# Nanobody design against a small ubiquitin-related modifier

The target was the small ubiquitin-related modifier from Chlamydomonadales.

Target sequence: MADVKAEAKAEVINITIKTSDGEVAFKIKKSTKMSKVFAAYAQKKGVPEGHYRFVLDGARIGNDVTAAEIGLEDGDSIDAYVEQLGG

Starting nanobody, numbered sequentially along the chain: QVQLVESGGGVVQAGGSLRLSCAASGSDFRLIVGAWYRQAPGNVRRLVAAIRISGESANYEDSVRGRFTISRDNAENTVSLQMNSLKPEDTAIYYCNVLAVPIPTGPTRWSWGQGTQVTVSS

Predicted structure:
């Protein structure tokens, strides 16, 4: 008797991160922390973590949220901007 | 800073419905994301539903999909959760969580409600 279905698979979505240089696609679970995605983006661009700020719907989004928590859906994009360096 | 007032919790029989409401107030701000989380006894707090305020995009935990509907009222700065076909396993403290940007400018900030109890009796 199967009294509990196995944990539901985390929904997987395709998103893009866009800069003036172009865009990079990511396939992520909705349970993925955005810090992981942003770190992967920085690594692909060959820059340190913290080099970019990331913006969804005109608001800078932080690192400690999941894709689901900020309402990302398949096909969504996030804008990346170089952080202003003060020195 | 954003103040959140949650309402609509309570005790309901299985199969029943409740509507949770979360009204945001304070200094001038723009909401970006509204969300409801829940925490059952002995469990971690988990996302139930989230909605982007600029659009109709919503995300749901699998166990509530089709039964719960998250919505927003931009004029009232309110995020609501309509909970239908309630089950005993929906029993939890429900927390409102919003992402807001101060107007005209300021740091984006998550704010949490105090929590409201929902109890579903069989």
């Amino acid at each position: 008797m199967a009294d509990v279905k196995a944990e539901a698979k985390a929904e997987v979505i395709n998103i893009t991160i866009k800069t003036s240089d172009g865009e990079v696609a990511f396939k992520i679970k909705k349970s993925t922390k955005m810090s992981k995605v942003f770190a992967a983006y920085a690594q692909k661009k060959g820059v340190p973590e913290g080099h970019y700020r990331f913006v969804l719907d005109g608001a800078r989004i932080g690192n400690d949220v999941t894709a689901a928590e900020i309402g990302l859906e398949d096909g969504d994009s996030i804008d990346a901007y170089v952080e202003q360096l003060g020195g | 800073q954003v103040q959140l007032v949650e309402s609509g919790g309570g005790v309901v029989q299985a199969g029943g419905s409740l509507r949770l409401s979360c009204a945001a107030s304070g200094s001038d701000f723009r909401l970006i994301v509204g969300a409801w989380y829940r925490q059952a006894p002995g469990n971690v707090r988990r996302l139930v539903a989230a909605i982007r305020i600029s659009g109709e995009s919503a995300n749901y935990e699998d166990s509530v999909r089709g039964r719960f509907t998250i919505s927003r009222d931009n004029a009232e700065n309110t995020v609501s959760l309509q909970m239908n076909s309630l089950k005993p396993e929906d029993t939890a403290i429900y927390y409102c969580n919003v992402l807001a940007v101060p107007i005209p400018t300021g740091p984006t900030r998550w704010s949490w409600g105090q929590g409201t109890q929902v109890t579903v009796s069989s």

All structures and binding outcomes here were computed by a model that scores the interface, and none was measured.

## Round 1

The binder received phenylalanine in place of Arg30 in CDR1 and aspartate in place of Ser57 in CDR2. Arg30 had grazed the target's Asp57 and Gly58, while Ser57 had rested against its Glu73.

The pair was predicted to be damaging, and the starting design was kept. No reliable pose emerged. Removing a positive charge and adding a negative one may have suited this acidic surface poorly, but neither replacement could be blamed individually.

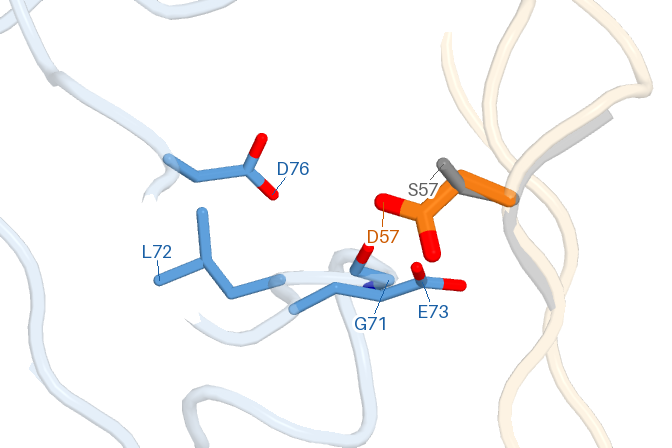
Aspartate (orange) in place of Ser57 (gray) near target Gly71, Leu72, Glu73 and Asp76 (blue), with the variant superimposed on the earlier design's pose. Each close-up shows one of several predicted models, with close polar atoms joined by dashes; a bond that most other predictions lack is treated as absent in the text.

## Round 2

CDR3 took asparagine in place of Leu99 and leucine in place of Val101. The old residues had lightly brushed the target's Ile61 and Ala59, respectively.

Predicted affinity decreased, so both were dropped. The model could not place the binder with confidence. Added polarity at one site or added bulk at the other could have been responsible.

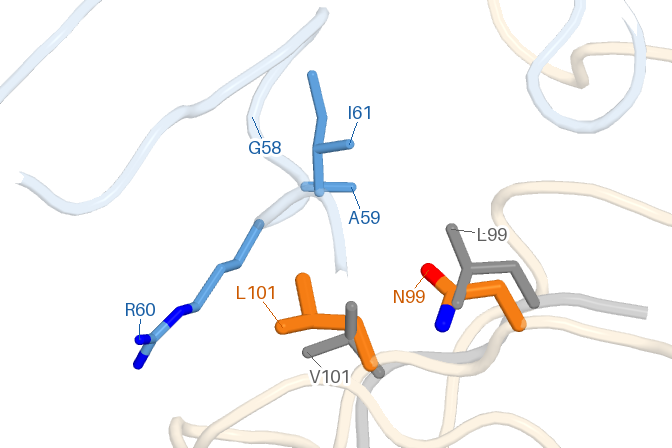
Asparagine in place of Leu99 and leucine in place of Val101, with target Gly58, Ala59, Arg60 and Ile61.

## Round 3

This round tried phenylalanine in place of Val101, the CDR3 residue at the edge of the target's Ala59.

The variant was inferior by the score and was discarded. Its pose was uncertain, perhaps because an aromatic ring needed more room than the valine had occupied.

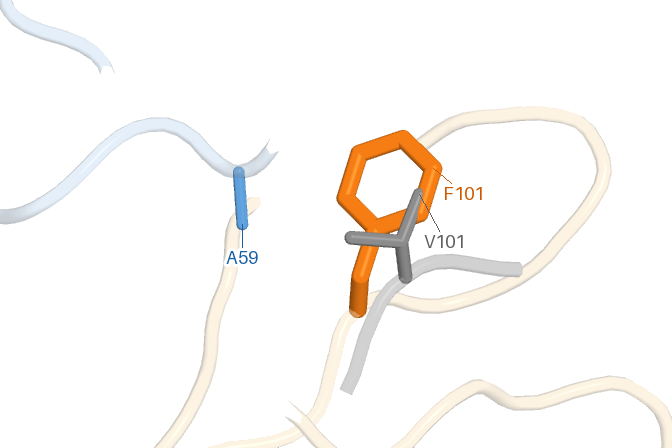
Phenylalanine in place of Val101, beside target Ala59.

## Round 4

CDR2 received histidine in place of Arg52 and leucine in place of Asn59. Arg52 had formed salt bridges with the target's Asp57 and Asp76 and lain against Leu56, Asp57 and Gly71. The binder's Asn59 had hydrogen-bonded to target Lys30 and the backbone of Gly71 and Leu72, also touching Ala68.

Predicted affinity fell, and the starting design remained the best design so far. No dependable pose was found. Histidine is shorter than arginine and mostly neutral, and a leucine side chain cannot hydrogen-bond, so either could have undone this polar network.

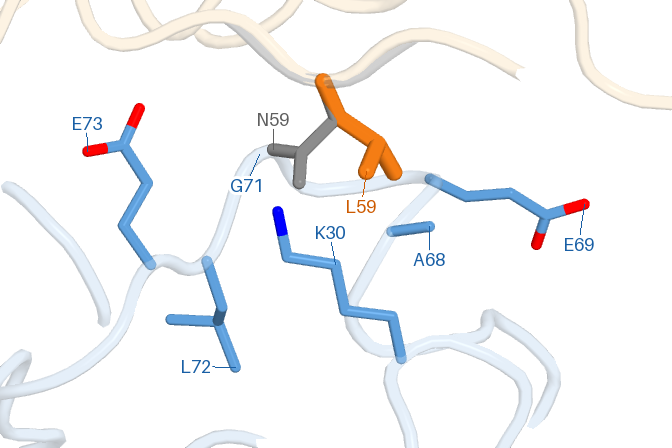
Leucine in place of Asn59 near target Lys30, Ala68, Glu69, Gly71, Leu72 and Glu73, with the variant superimposed on the earlier design's pose.

## Round 5

The replacement was serine in place of Arg30, which had made only marginal contact with the target's Asp57 and Gly58.

It was predicted to be damaging and was not kept. The binder's placement became unreliable, suggesting that a long, positive side chain near the target's aspartate mattered more than its sparse contacts implied.

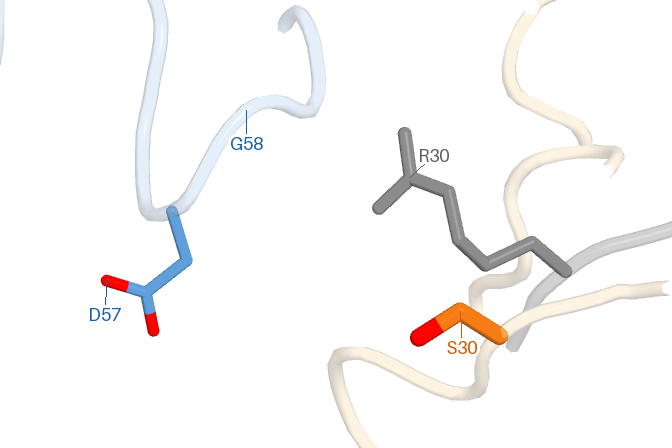
Serine in place of Arg30, with target Asp57 and Gly58.

## Round 6

CDR2 took histidine in place of Ser54, a hydrogen-bond partner of the target's Asp57.

The change was predicted to be tolerated, but with no gain it was left behind. His54 made no lasting contact with the target, so the serine's hydrogen bond appeared dispensable.

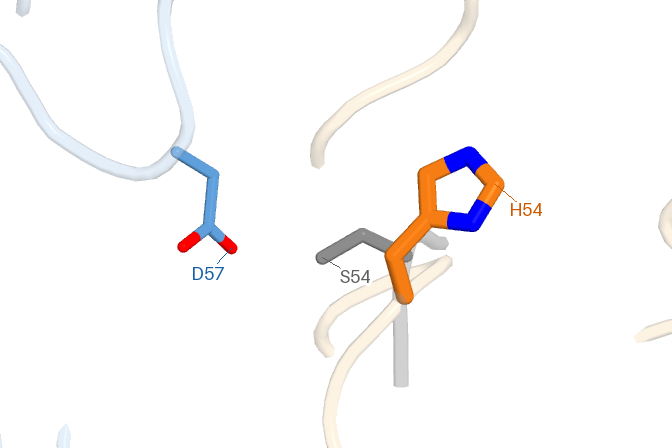
Histidine in place of Ser54, near target Asp57.

## Round 7

CDR3 received serine in place of Thr108, which had hydrogen-bonded to the backbone of the target's Arg60.

The variant was superior by the score and became the best design so far. Ser108 kept that bond and also settled against target Ala59, as did the binder's Val101. Arg52 gained a hydrogen bond to the backbone of target Gly71. Shedding a methyl group while retaining the hydroxyl probably let the loop sit closer.

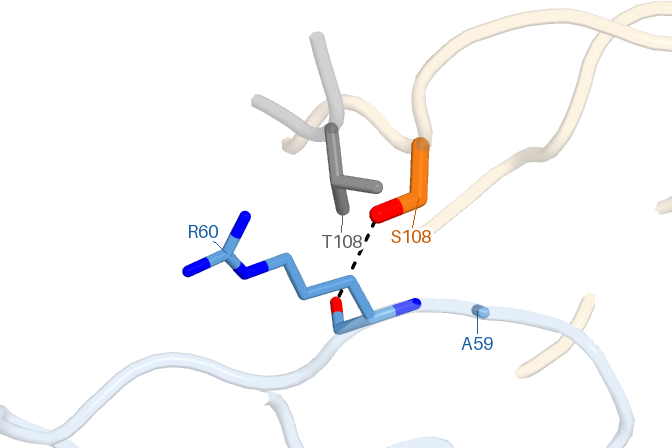
Serine in place of Thr108, with target Ala59 and Arg60.

## Round 8

The binder carried leucine in place of Arg52. The arginine had paired with the target's Asp57 and Asp76, touched Leu56 and Gly71, and hydrogen-bonded to the Gly71 backbone.

Predicted affinity decreased, and arginine stayed. The binder adopted a different pose, with Leu52 against target Val55. Leucine could supply neither charge nor side-chain hydrogen bonds, which suggested that Arg52 anchored the original orientation.

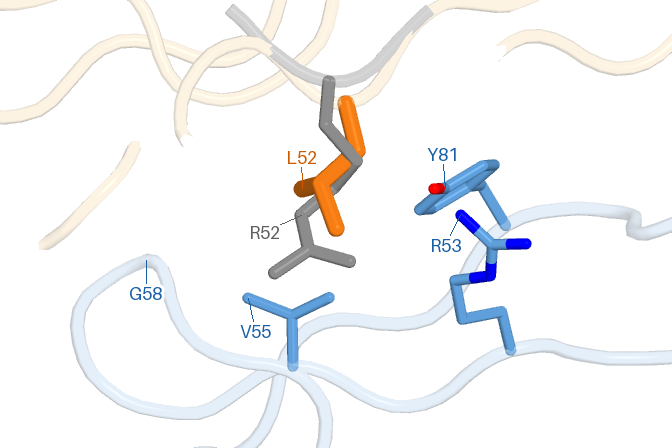
Leucine in place of Arg52 near target Arg53, Val55, Gly58 and Tyr81, with the earlier binder superimposed on the variant's pose.

## Round 9

This round put lysine in place of Arg30, which by now hydrogen-bonded to the backbone of the target's Asp57.

The score was essentially unchanged, and arginine was retained. The lysine only skimmed that aspartate. Set beside the serine result, this suggested that length and positive charge counted for more than the particular hydrogen bond.

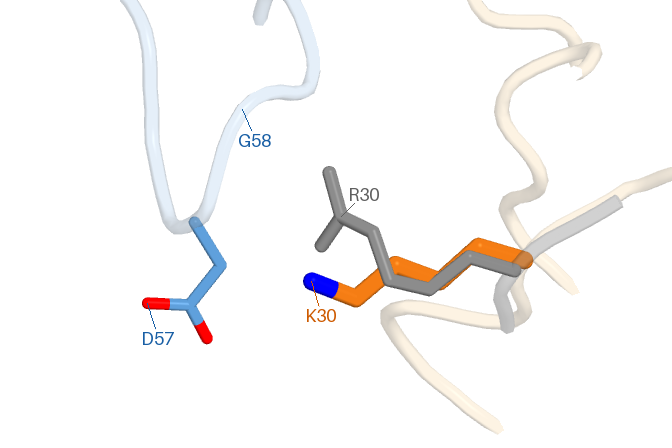
Lysine in place of Arg30, with target Asp57 and Gly58.

## Round 10

CDR1 took valine in place of Ile32, which had lain against the target's Asp57 and Ala59.

The replacement was predicted to be advantageous and was carried forward. Val32 kept the contact with Ala59 but no longer reached Asp57. The shorter side chain may have relieved crowding beside that charged residue.

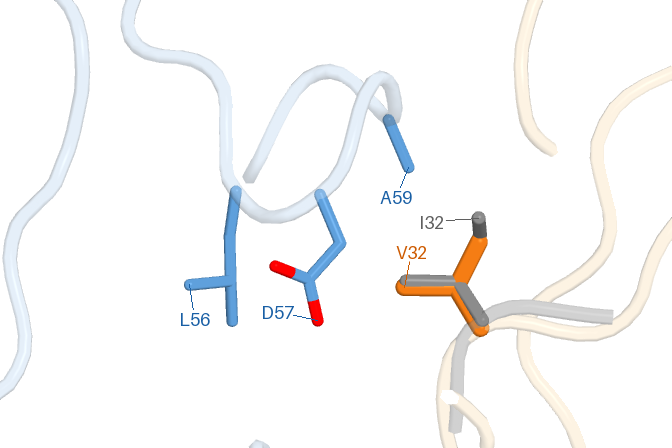
Valine in place of Ile32, with target Leu56, Asp57 and Ala59.

## Round 11

The binder received tyrosine in place of Val32, whose target contact had been Ala59.

Predicted affinity decreased sharply, so valine stayed. The model found no convincing pose, most likely because the ring was too large for a site where even isoleucine had scored below valine.

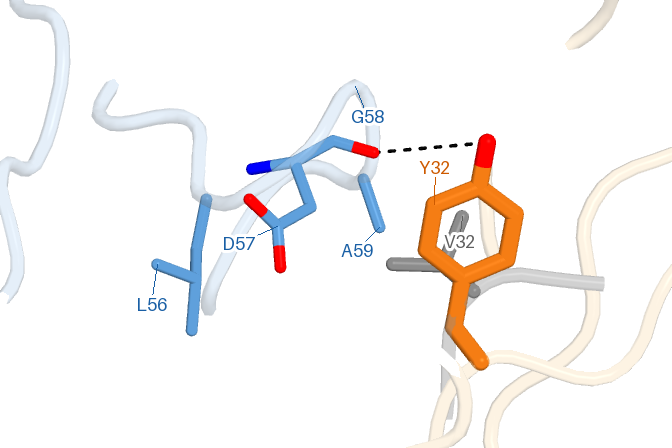
Tyrosine in place of Val32, with target Leu56, Asp57, Gly58 and Ala59.

## Round 12

CDR2 took threonine in place of Glu56, which had made no persistent contact with the target.

By the score this variant was superior, and it became the best design so far. Thr56 made no persistent contact either, so contacts did not explain the gain. Removing a negative charge near an acidic surface was one possible reason.

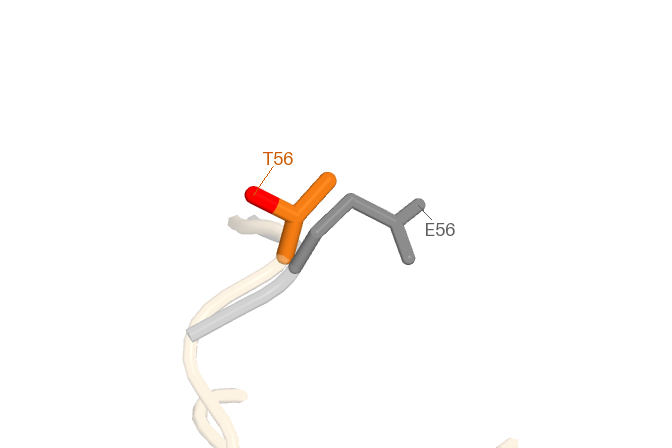
Threonine in place of Glu56, with no target residue close enough to be drawn.

## Round 13

Asparagine in place of Leu99 was now tried alone. In the best design so far, this CDR3 leucine rested on the target's Ala59.

The replacement was predicted to be severely damaging and was rejected. Asn99 scarcely reached Ala59, and the binder's Arg52 lost its hydrogen bond to the backbone of target Gly71. A polar amide was probably a poor substitute for hydrophobic packing, with effects that spread to CDR2.

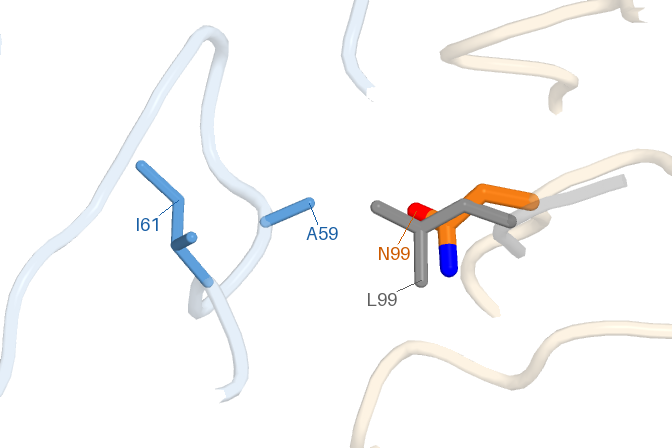
Asparagine in place of Leu99, with target Ala59 and Ile61.

## Round 14

CDR2 received lysine in place of Gly55 and glycine in place of Ala58. The glycine had lacked any stable target contact, and the alanine had just brushed the target's Glu73.

Predicted affinity increased, and both were carried forward. Lys55 lay against target Glu73 and formed salt bridges with it and Asp76. The binder's Gly58 made no stable contact, and its Asn59 lost touch with target Ala68. The new charge pairs offered a plausible explanation, although neither replacement was tested alone.

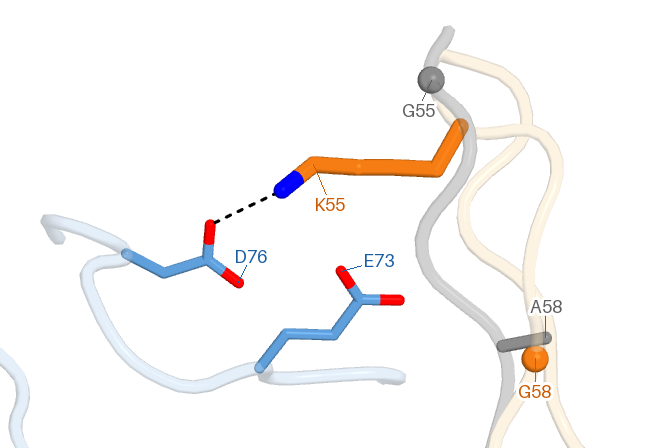
Lysine in place of Gly55 and glycine in place of Ala58, with target Glu73 and Asp76.

## Round 15

CDR3 took serine in place of Ala100 and aspartate in place of Arg109. Neither old residue had consistently touched the target.

The pair was predicted to be tolerated without improving the design, and it was not adopted. The new residues also stayed clear of the target, which may explain why even a charge reversal made little difference.

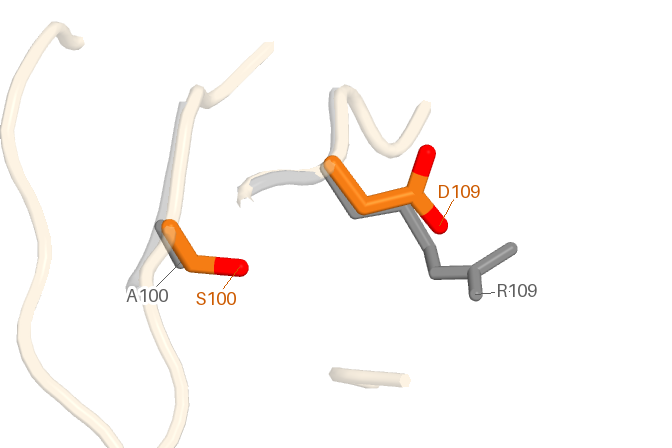
Serine in place of Ala100 and aspartate in place of Arg109, with no target residue close enough to be drawn.

## Round 16

CDR1 received leucine in place of Val32, which had sat against the target's Ala59.

The variant was far inferior by the score, and valine was kept. Leu32 touched both Asp57 and Ala59 on the target, and the binder's Arg30 gained a hydrogen bond to the backbone of target Gly58. However, the binder's Leu99 and Ser108 both lost contact with Ala59. The larger side chain seemed to displace CDR3 from their shared patch.

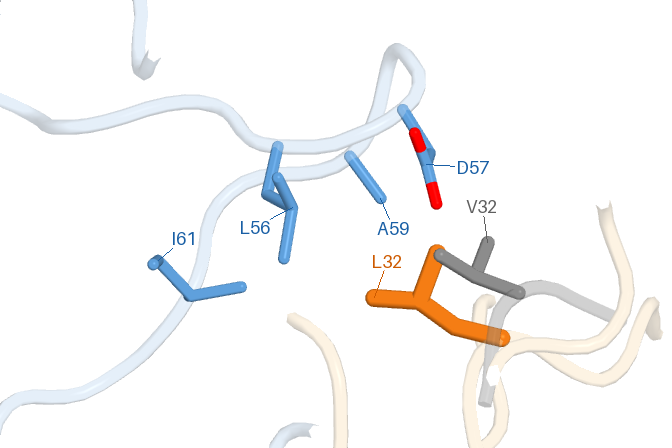
Leucine in place of Val32, with target Leu56, Asp57, Ala59 and Ile61.

## The resulting design

The best design overall came from round 14. It carried valine in place of Ile32, lysine in place of Gly55, threonine in place of Glu56, glycine in place of Ala58 and serine in place of Thr108. It was far superior to the start by the score, and its interface was predicted with confidence.

Final sequence: QVQLVESGGGVVQAGGSLRLSCAASGSDFRLVVGAWYRQAPGNVRRLVAAIRISKTSGNYEDSVRGRFTISRDNAENTVSLQMNSLKPEDTAIYYCNVLAVPIPTGPSRWSWGQGTQVTVSS

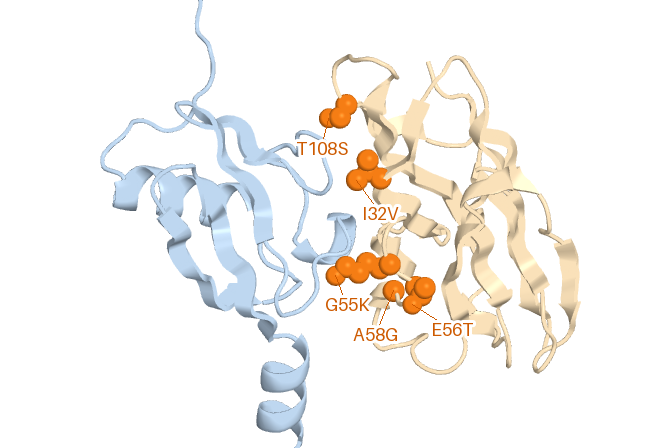
The whole final complex, with the target pale blue, the binder pale orange and the side chains that differ from the start shown as orange spheres.

## What this target wants from a binder

The predictions favored positive charge facing the target's Asp57, Glu73 and Asp76. The binder's Arg52 bridged the two aspartates, Lys55 paired with Glu73 and Asp76, and position 30 accepted arginine or lysine. Threonine was preferred to glutamate at nearby position 56.

Around the target's Ala59, they favored a close fit from the binder's small Val32, hydrophobic Leu99 and compact Val101, together with Ser108, which also hydrogen-bonded to the backbone of target Arg60.

Other modelled contacts persisted but were never tested individually. The binder's Asn59 hydrogen-bonded to target Lys30 and the Leu72 backbone, and its framework Tyr37 to Glu69. Binder Leu47 lay against target Ala68 and Glu69, Val33 against Ile70, and Trp110 against Val65 and Ile70.

The predictions argued against anything larger than valine at binder position 32, an aromatic ring at 101, a polar amide at 99, and loss of the long, positive side chains at 30 and 52. Positions 54, 100 and 109 appeared more forgiving.